# Refining a minibinder against an archaeal PIN domain protein

The target is a PIN domain-containing protein from Archaea, and the sequence shown may be just one domain of it.

Target sequence: MIIIIDVNVFLSALIKDSTTREIILTYEQEFCFPEKSLQKIRKYKKLIQQKSGLSDLEFLKLFHTLLKFIRIIPDEELLAYWDEAKLIMEHIDPEDVTFIAAALSQEGAIIWSDDRHFEKQDKVITLKTKYLIHLFKNH

Starting minibinder, 67 residues: NRFRRFRRDMRREFRALQDAAPRLTLDEIADIVEDLIFRLPEFAGPGQREEISELIEELLDFLESQQ

Predicted structure:
């Protein structure tokens, strides 16, 4: 299953959400994240460290470890679906257009998000963390 | 061949630090490692990413050994 991780799910895995982190590190799914959104992770580095207590080295080790299990979708692939994604999502939340474009670029992809904004569109399936925990732990 | 030059330069600096005559401070190395991690998507092909990832791991292990 191809699973697009939203920013808040990635942040949770970095901060101390052991469940989100465990899902990424241990379940053999194809987790993806849009290249365009990586700069948000960099922008939030100091906030992540403040909330997590991670040193610079601990942050770098954790982030690098998570990236081994996450395929980054290049901006070029996002751009090809950008206009379609805007039609679906821009009127709901412009910041989430990127994740719709990422999902459209990957056949059969779902979005992993706890954000209810994704429920306001019906073109891309969105699954919440509790559902993924149930799905993966019953196998 | 920007990737190959960058990799060579990082391996040279890593060896210099191991020989106790570093050309860079530990903070400067950590900044380089951070930049490498955030630039992984710029490198084409799984083999290039894997090579950079191995270098990153070596540098992180070195930094950890200095704490």
């Amino acid at each position: 299953m191809i699973i697009i991780i939203d920013v808040n799910v990635f942040l949770s895995a970095l901060i101390k959400d052991s469940t989100t982190r465990e899902i990424i590190l241990t379940y053999e799914q194809e987790f993806c994240f849009p290249e365009k959104s990586l700069q948000k992770i960099r922008k939030y580095k100091k906030l992540i460290q403040q909330k997590s207590g991670l040193s610079d080295l601990e942050f770098l080790k954790l982030f690098h470890t998570l990236l081994k299990f996450i395929r980054i979708i290049p901006d070029e692939e996002l751009l090809a679906y950008w206009d379609e994604a805007k039609l679906i999502m821009e009127h709901i939340d412009p910041e989430d257009v990127t994740f719709i474009a990422a999902a459209l670029s990957q056949e059969g992809a779902i979005i992993w998000s706890d954000d209810r904004h994704f429920e306001k569109q019906d073109k891309v399936i969105t699954l919440k963390t509790k559902y993924l925990i149930h799905l993966f732990k019953n196998h | 061949n920007r990737f190959r030059r960058f990799r060579r330069d990082m391996r040279r600096e890593f060896r210099a630090l191991q020989d106790a005559a570093p050309r860079l401070t530990l903070d400067e190395i950590a900044d380089i490692v951070e930049d490498l991690i955030f630039r992984l998507p710029e490198f084409a092909g799984p083999g290039q990413r894997e090579e950079i990832s191995e270098l990153i791991e070596e540098l992180l292990d070195f930094l950890e050994s200095q704490q």

The site is mostly helical. It combines nonpolar target residues, including Leu38, Ile41, Leu57, Leu60, Phe63 and Leu67, with His64, the basic Arg42, Lys45, Lys61 and Lys68, and the acidic Glu35 and Asp56. The binder meets it with its second and third helices.

Every structure and outcome here is computed rather than measured, resting on a model's assessment of the predicted interface. Each candidate is made from, and compared with, the best design so far, called the parent.

## 1. Asp35→Glu

The predicted effect of Asp35→Glu on binding is essentially nil. On binder helix 2, Asp35 forms a salt bridge with target Arg42, and glutamate forms the same bridge despite its extra methylene. Either acid appears to serve, and the starting design remains the parent.

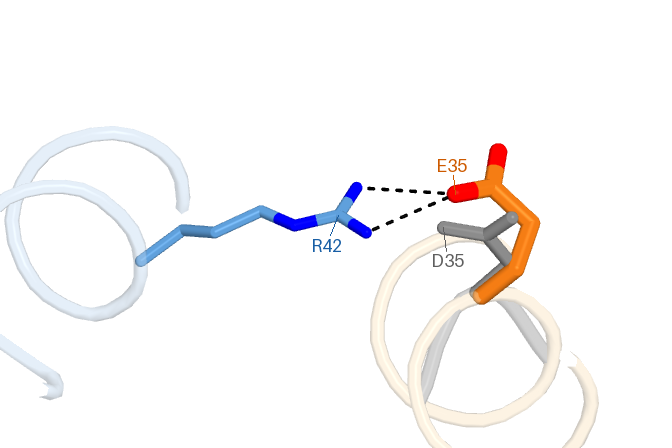
Asp35→Glu beside target Arg42, with the old side chain gray, the new one orange and the target blue. In every panel, a dashed line is a polar contact in that particular model; some don't hold up in repeat predictions, and the text doesn't count them.

## 2. Phe38→Gln/Glu57→His

Summed up briefly, the prediction for Phe38→Gln/Glu57→His is much worse. In the parent, Phe38 on helix 2 rests against target Ile41, Arg42 and Phe63, while Glu57 on helix 3 touches target His64 and pairs with Lys68. The candidate gives up both a nonpolar ring and a negative charge, and cannot be placed reliably on the target. This pair alone does not show which loss matters.

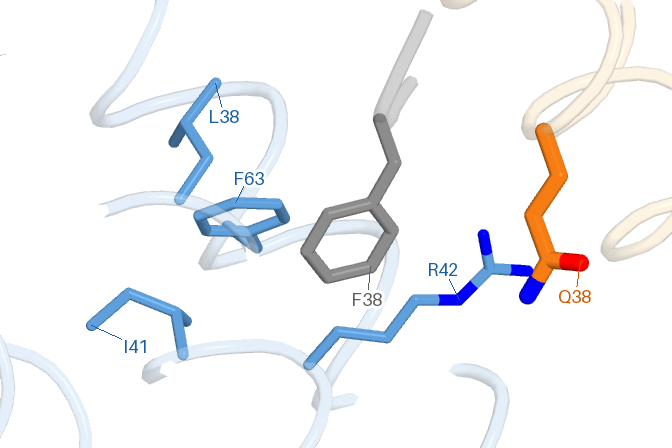
Phe38→Gln, laid onto the parent's pose, with target Leu38, Ile41, Arg42 and Phe63.

## 3. Phe38→Arg

For Phe38→Arg, the computed verdict is strongly detrimental. No dependable bound arrangement emerges. Arginine would bring a positive charge to the target's nonpolar Ile41 and Phe63, right beside its Arg42, which probably makes it doubly unsuitable.

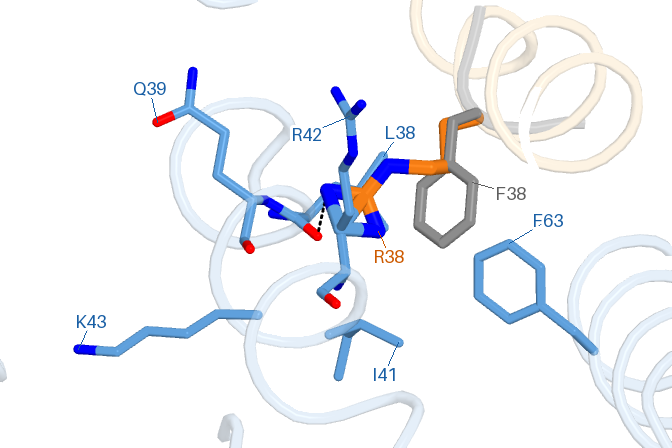
Phe38→Arg among target residues including Ile41, Arg42, Lys43 and Phe63.

## 4. Leu60→Lys

Carrying Leu60→Lys, the binder is expected to interact far more weakly than the parent. Binder Leu60, on helix 3, normally nestles against the target's Leu57, Leu60 and Lys61. With lysine, the model finds no convincing complex, plausibly because a positive charge is costly between leucines and next to another lysine.

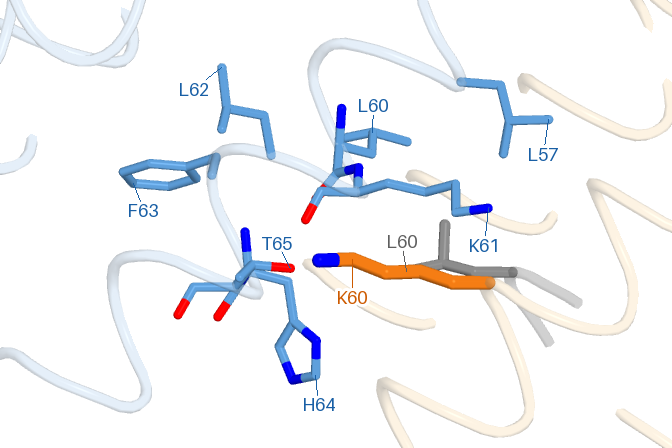
Binder Leu60→Lys, laid onto the parent's pose, near target Leu57, Leu60, Lys61 and His64.

## 5. Phe38→Gln

With Phe38→Gln alone, predicted binding deteriorates sharply. The binder's placement is again uncertain, so this substitution is enough to cause the kind of loss seen in candidate 2. A polar amide, even without a charge, seems to suit target Ile41 and Phe63 poorly.

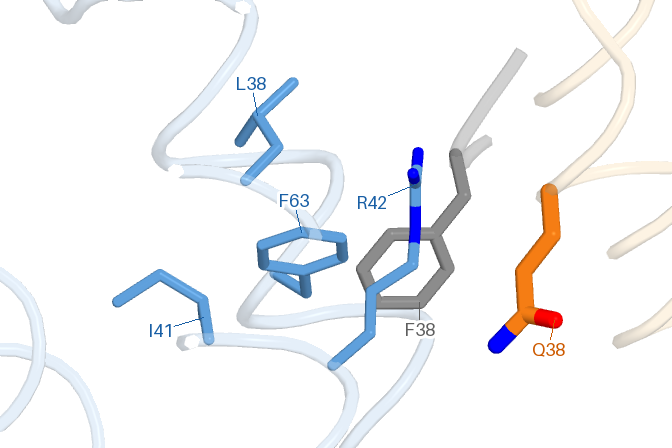
Phe38→Gln facing target Leu38, Ile41, Arg42 and Phe63.

## 6. Phe38→Ala

In silico, Phe38→Ala should lower affinity. Alanine still touches target Arg42 but no longer reaches Ile41 or Phe63. The loss is smaller than with glutamine or arginine, suggesting that leaving this space underfilled costs less than putting a polar group into it.

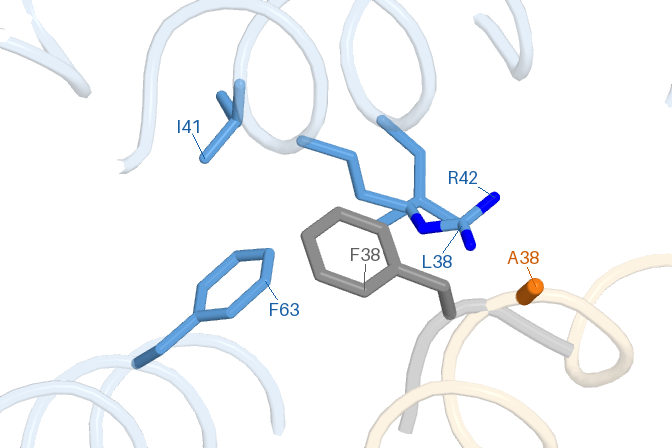
Phe38→Ala with target Leu38, Ile41, Arg42 and Phe63.

## 7. Glu34→Tyr

The modelled effect of Glu34→Tyr on binding is unfavorable. Glu34, on helix 2, forms salt bridges with target Arg42 and Lys45 and leans against target Leu60. Tyrosine instead hydrogen-bonds to the backbone of target Ile41 and Arg42 and lies against Arg42, Lys45, Phe59 and Leu60. These contacts apparently do not repay the lost charge pairing, although several others shift elsewhere too.

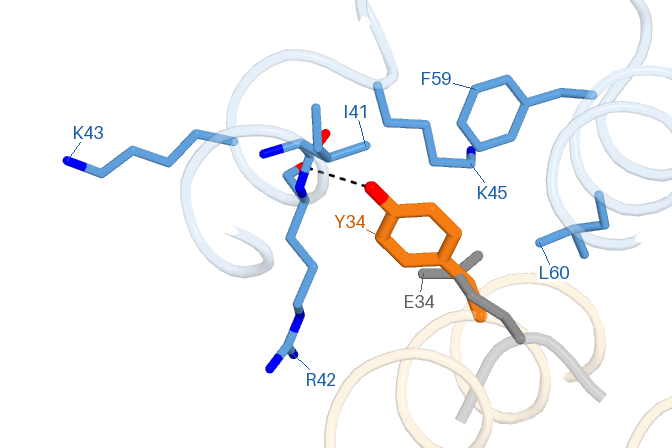
Glu34→Tyr with target Ile41, Arg42, Lys45, Phe59 and Leu60.

## 8. Phe38→Arg/Glu64→Arg

In short, Phe38→Arg/Glu64→Arg is predicted to be far worse. The parent's Glu64, on helix 3, touches target Leu57 and pairs with Lys61, but this candidate has no trustworthy pose for comparison. Phe38→Arg does similar damage alone, so the pair says little about position 64.

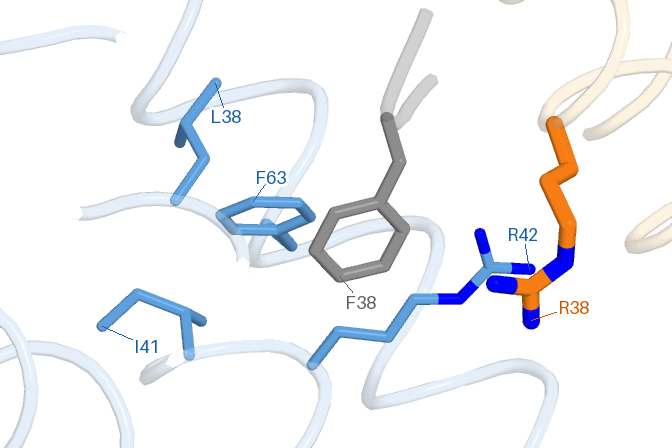
Phe38→Arg, laid onto the parent's pose, with target Leu38, Ile41, Arg42 and Phe63.

## 9. Phe38→Leu

The computed verdict on Phe38→Leu is detrimental. Leucine keeps contact with target Arg42 and Phe63 but loses Ile41, and binder Pro41 parts from target Leu38. Like alanine, it fares better than the polar replacements, yet it seems unable to cover the surface that the ring does.

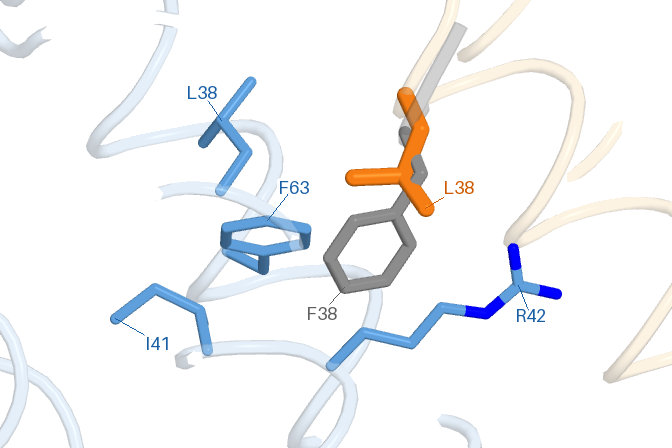
Phe38→Leu beside target Leu38, Ile41, Arg42 and Phe63.

## 10. Glu64→Arg

Carrying only Glu64→Arg, the binder forms a weaker predicted interaction than the parent. Contact with target Leu57 disappears, and the salt bridge to Lys61 becomes a close approach of two positive charges, a likely source of the loss. Binder Glu57 picks up a bridge to that lysine, apparently without making up the difference.

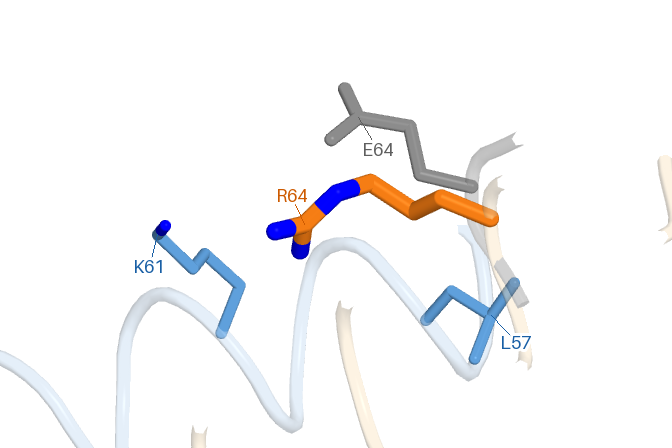
Glu64→Arg with target Leu57 and Lys61.

## 11. Ile56→Val

With Ile56→Val, predicted binding improves over the parent. Both side chains sit against target His64 from helix 3, valine being one carbon smaller. Elsewhere, binder Ile37 leaves target His64, binder Pro41 leaves target Glu35 and Ile72, and binder Asp27 nears the like-charged target Asp56. These contacts do not explain the gain. The candidate becomes the parent.

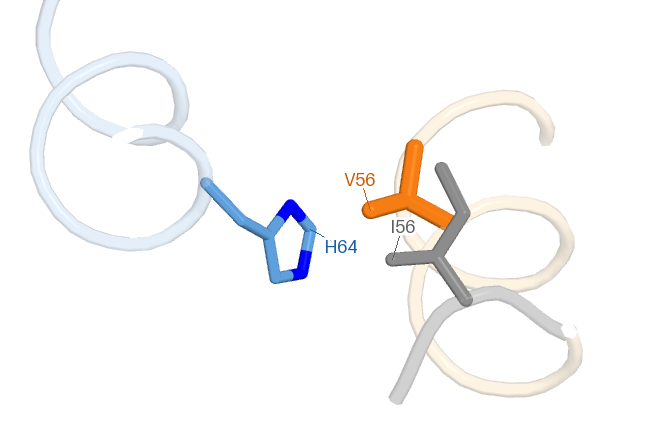
Ile56→Val next to target His64.

## 12. Arg7→Met/Ser53→Phe

In silico, Arg7→Met/Ser53→Phe should raise affinity. Position 7, on helix 1, makes no lasting target contact with either side chain. On helix 3, the hydrogen bond from Ser53 to target His64 gives way to a ring lying against His64, Leu67 and Lys68. That broader packing is a plausible explanation, but neither substitution is tested alone, so the gain belongs to the pair. Both join Val56 in the new parent.

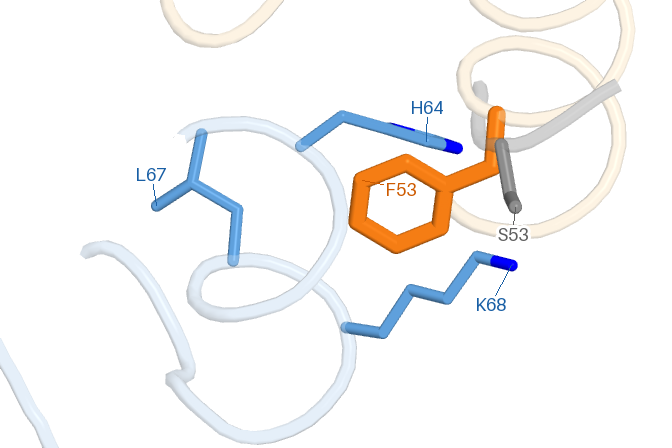
Ser53→Phe with target His64, Leu67 and Lys68.

## 13. Phe38→Tyr

The predicted effect of Phe38→Tyr is strongly unfavorable. In this parent, Phe38 touches target Ile41, Arg42, Phe59 and Phe63, whereas tyrosine keeps only Arg42 and Phe63. The sole addition is a hydroxyl, which supports the inference that this spot rejects polar groups, even on an aromatic ring.

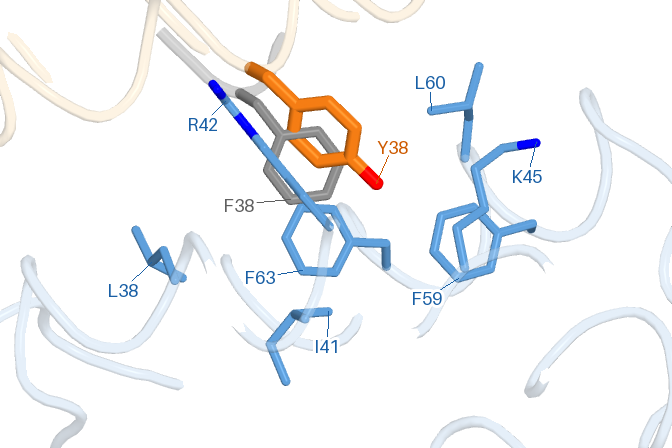
Phe38→Tyr among target residues including Ile41, Arg42, Phe59 and Phe63.

## 14. Ala30→Lys/Phe38→Tyr

Put simply, the prediction for Ala30→Lys/Phe38→Tyr is much worse. Ala30, on helix 2, touches target Asp56, so a lysine could in principle form a salt bridge there. However, no reliable complex emerges. Lysine does not rescue the tyrosine, and its own effect remains unknown.

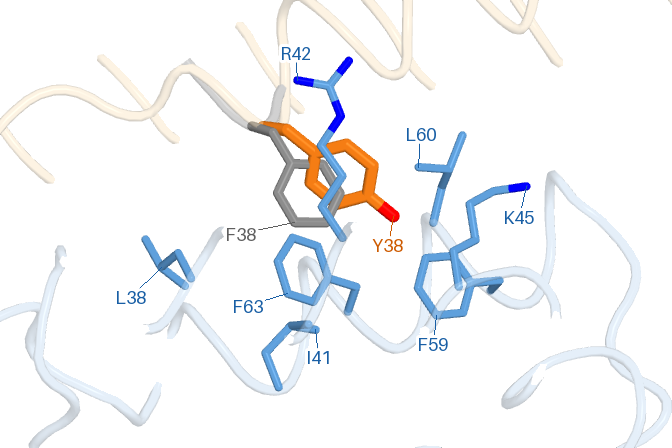
Phe38→Tyr in the double substitution, near target Ile41, Arg42, Phe59 and Phe63.

## 15. Ala30→Ile/Arg49→Phe

For Ala30→Ile/Arg49→Phe, the modelled verdict is detrimental. Isoleucine maintains the contact with target Asp56. Arg49, on helix 3, hydrogen-bonds to the backbone of target Leu67 and Lys68, which a phenylalanine side chain cannot do, and the ring settles against target Arg71 instead. Losing those bonds may be the cost, though the two substitutions are not separated.

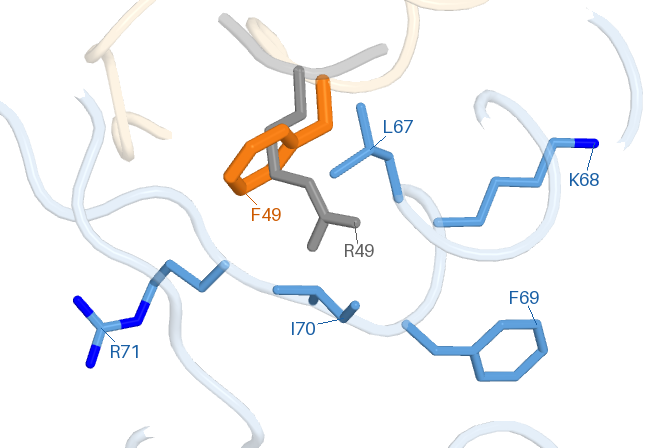
Arg49→Phe alongside target residues Leu67 through Arg71.

## 16. Glu57→Asp

Carrying Glu57→Asp, the binder is expected to bind about as well as the parent. The shorter acid loses the salt bridge to target Lys68 and exchanges packing against His64 for a hydrogen bond, while binder Phe53 loses touch with target Leu67. The changes may roughly cancel, and the parent keeps Glu57.

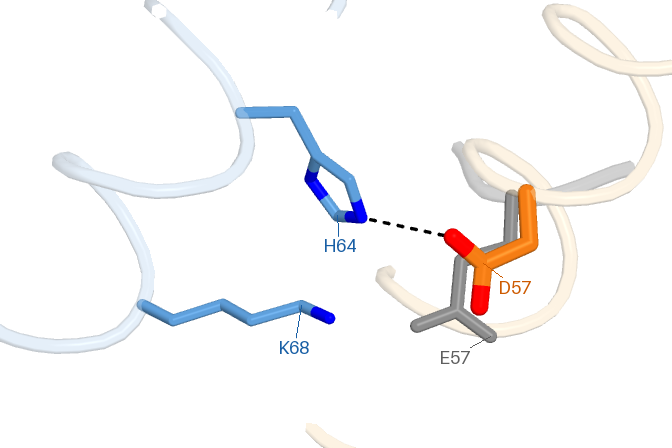
Glu57→Asp with target His64 and Lys68.

## 17. Glu34→Arg

With Glu34→Arg, predicted binding falls far below the parent's. The model cannot settle on a bound position, probably because an acid that paired with target Arg42 and Lys45 is replaced by a side chain that repels both. Together with the milder loss for tyrosine, this points to a need for negative charge here.

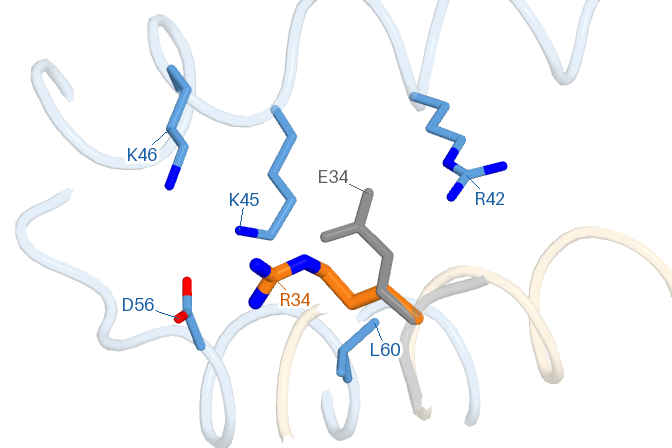
Glu34→Arg, laid onto the parent's pose, with target Arg42, Lys45, Lys46, Asp56 and Leu60.

## The final design

The best design is candidate 12, which carries Arg7→Met/Ser53→Phe/Ile56→Val and is predicted to bind far better than the start.

Final sequence: NRFRRFMRDMRREFRALQDAAPRLTLDEIADIVEDLIFRLPEFAGPGQREEIFELVEELLDFLESQQ

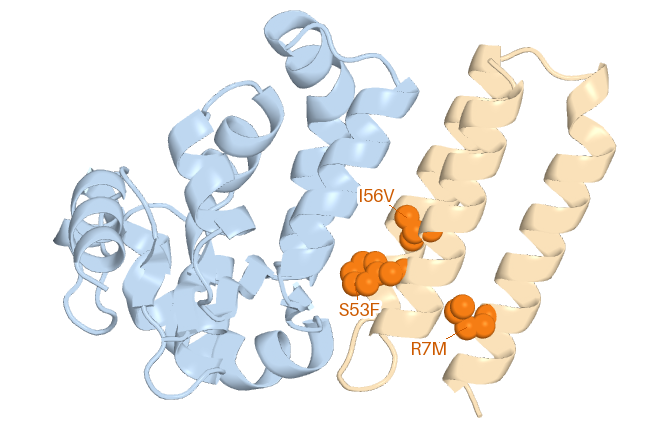
The whole final complex, with the target pale blue, the binder pale orange and the side chains that differ from the start as orange spheres.

## What this target wants from a binder

On binder helix 2, the predictions favor phenylalanine at position 38, against target Ile41, Arg42, Phe59 and Phe63. They also favor glutamate at 34, facing target Arg42 and Lys45, and accept either acid at 35.

On helix 3, they favor leucine at 60 against the target's nonpolar surface, glutamate at 64 opposite target Lys61, and valine over isoleucine at 56. Either acid serves at 57. Phenylalanine at 53 and arginine at 49 also look useful, although that evidence comes only from paired substitutions.

The predictions argue most strongly against a polar or charged group at binder position 38, even tyrosine's hydroxyl, and against positive charge at 34 or 60. Smaller nonpolar residues at 38, tyrosine at 34 and arginine at 64 carry lesser but clear predicted costs.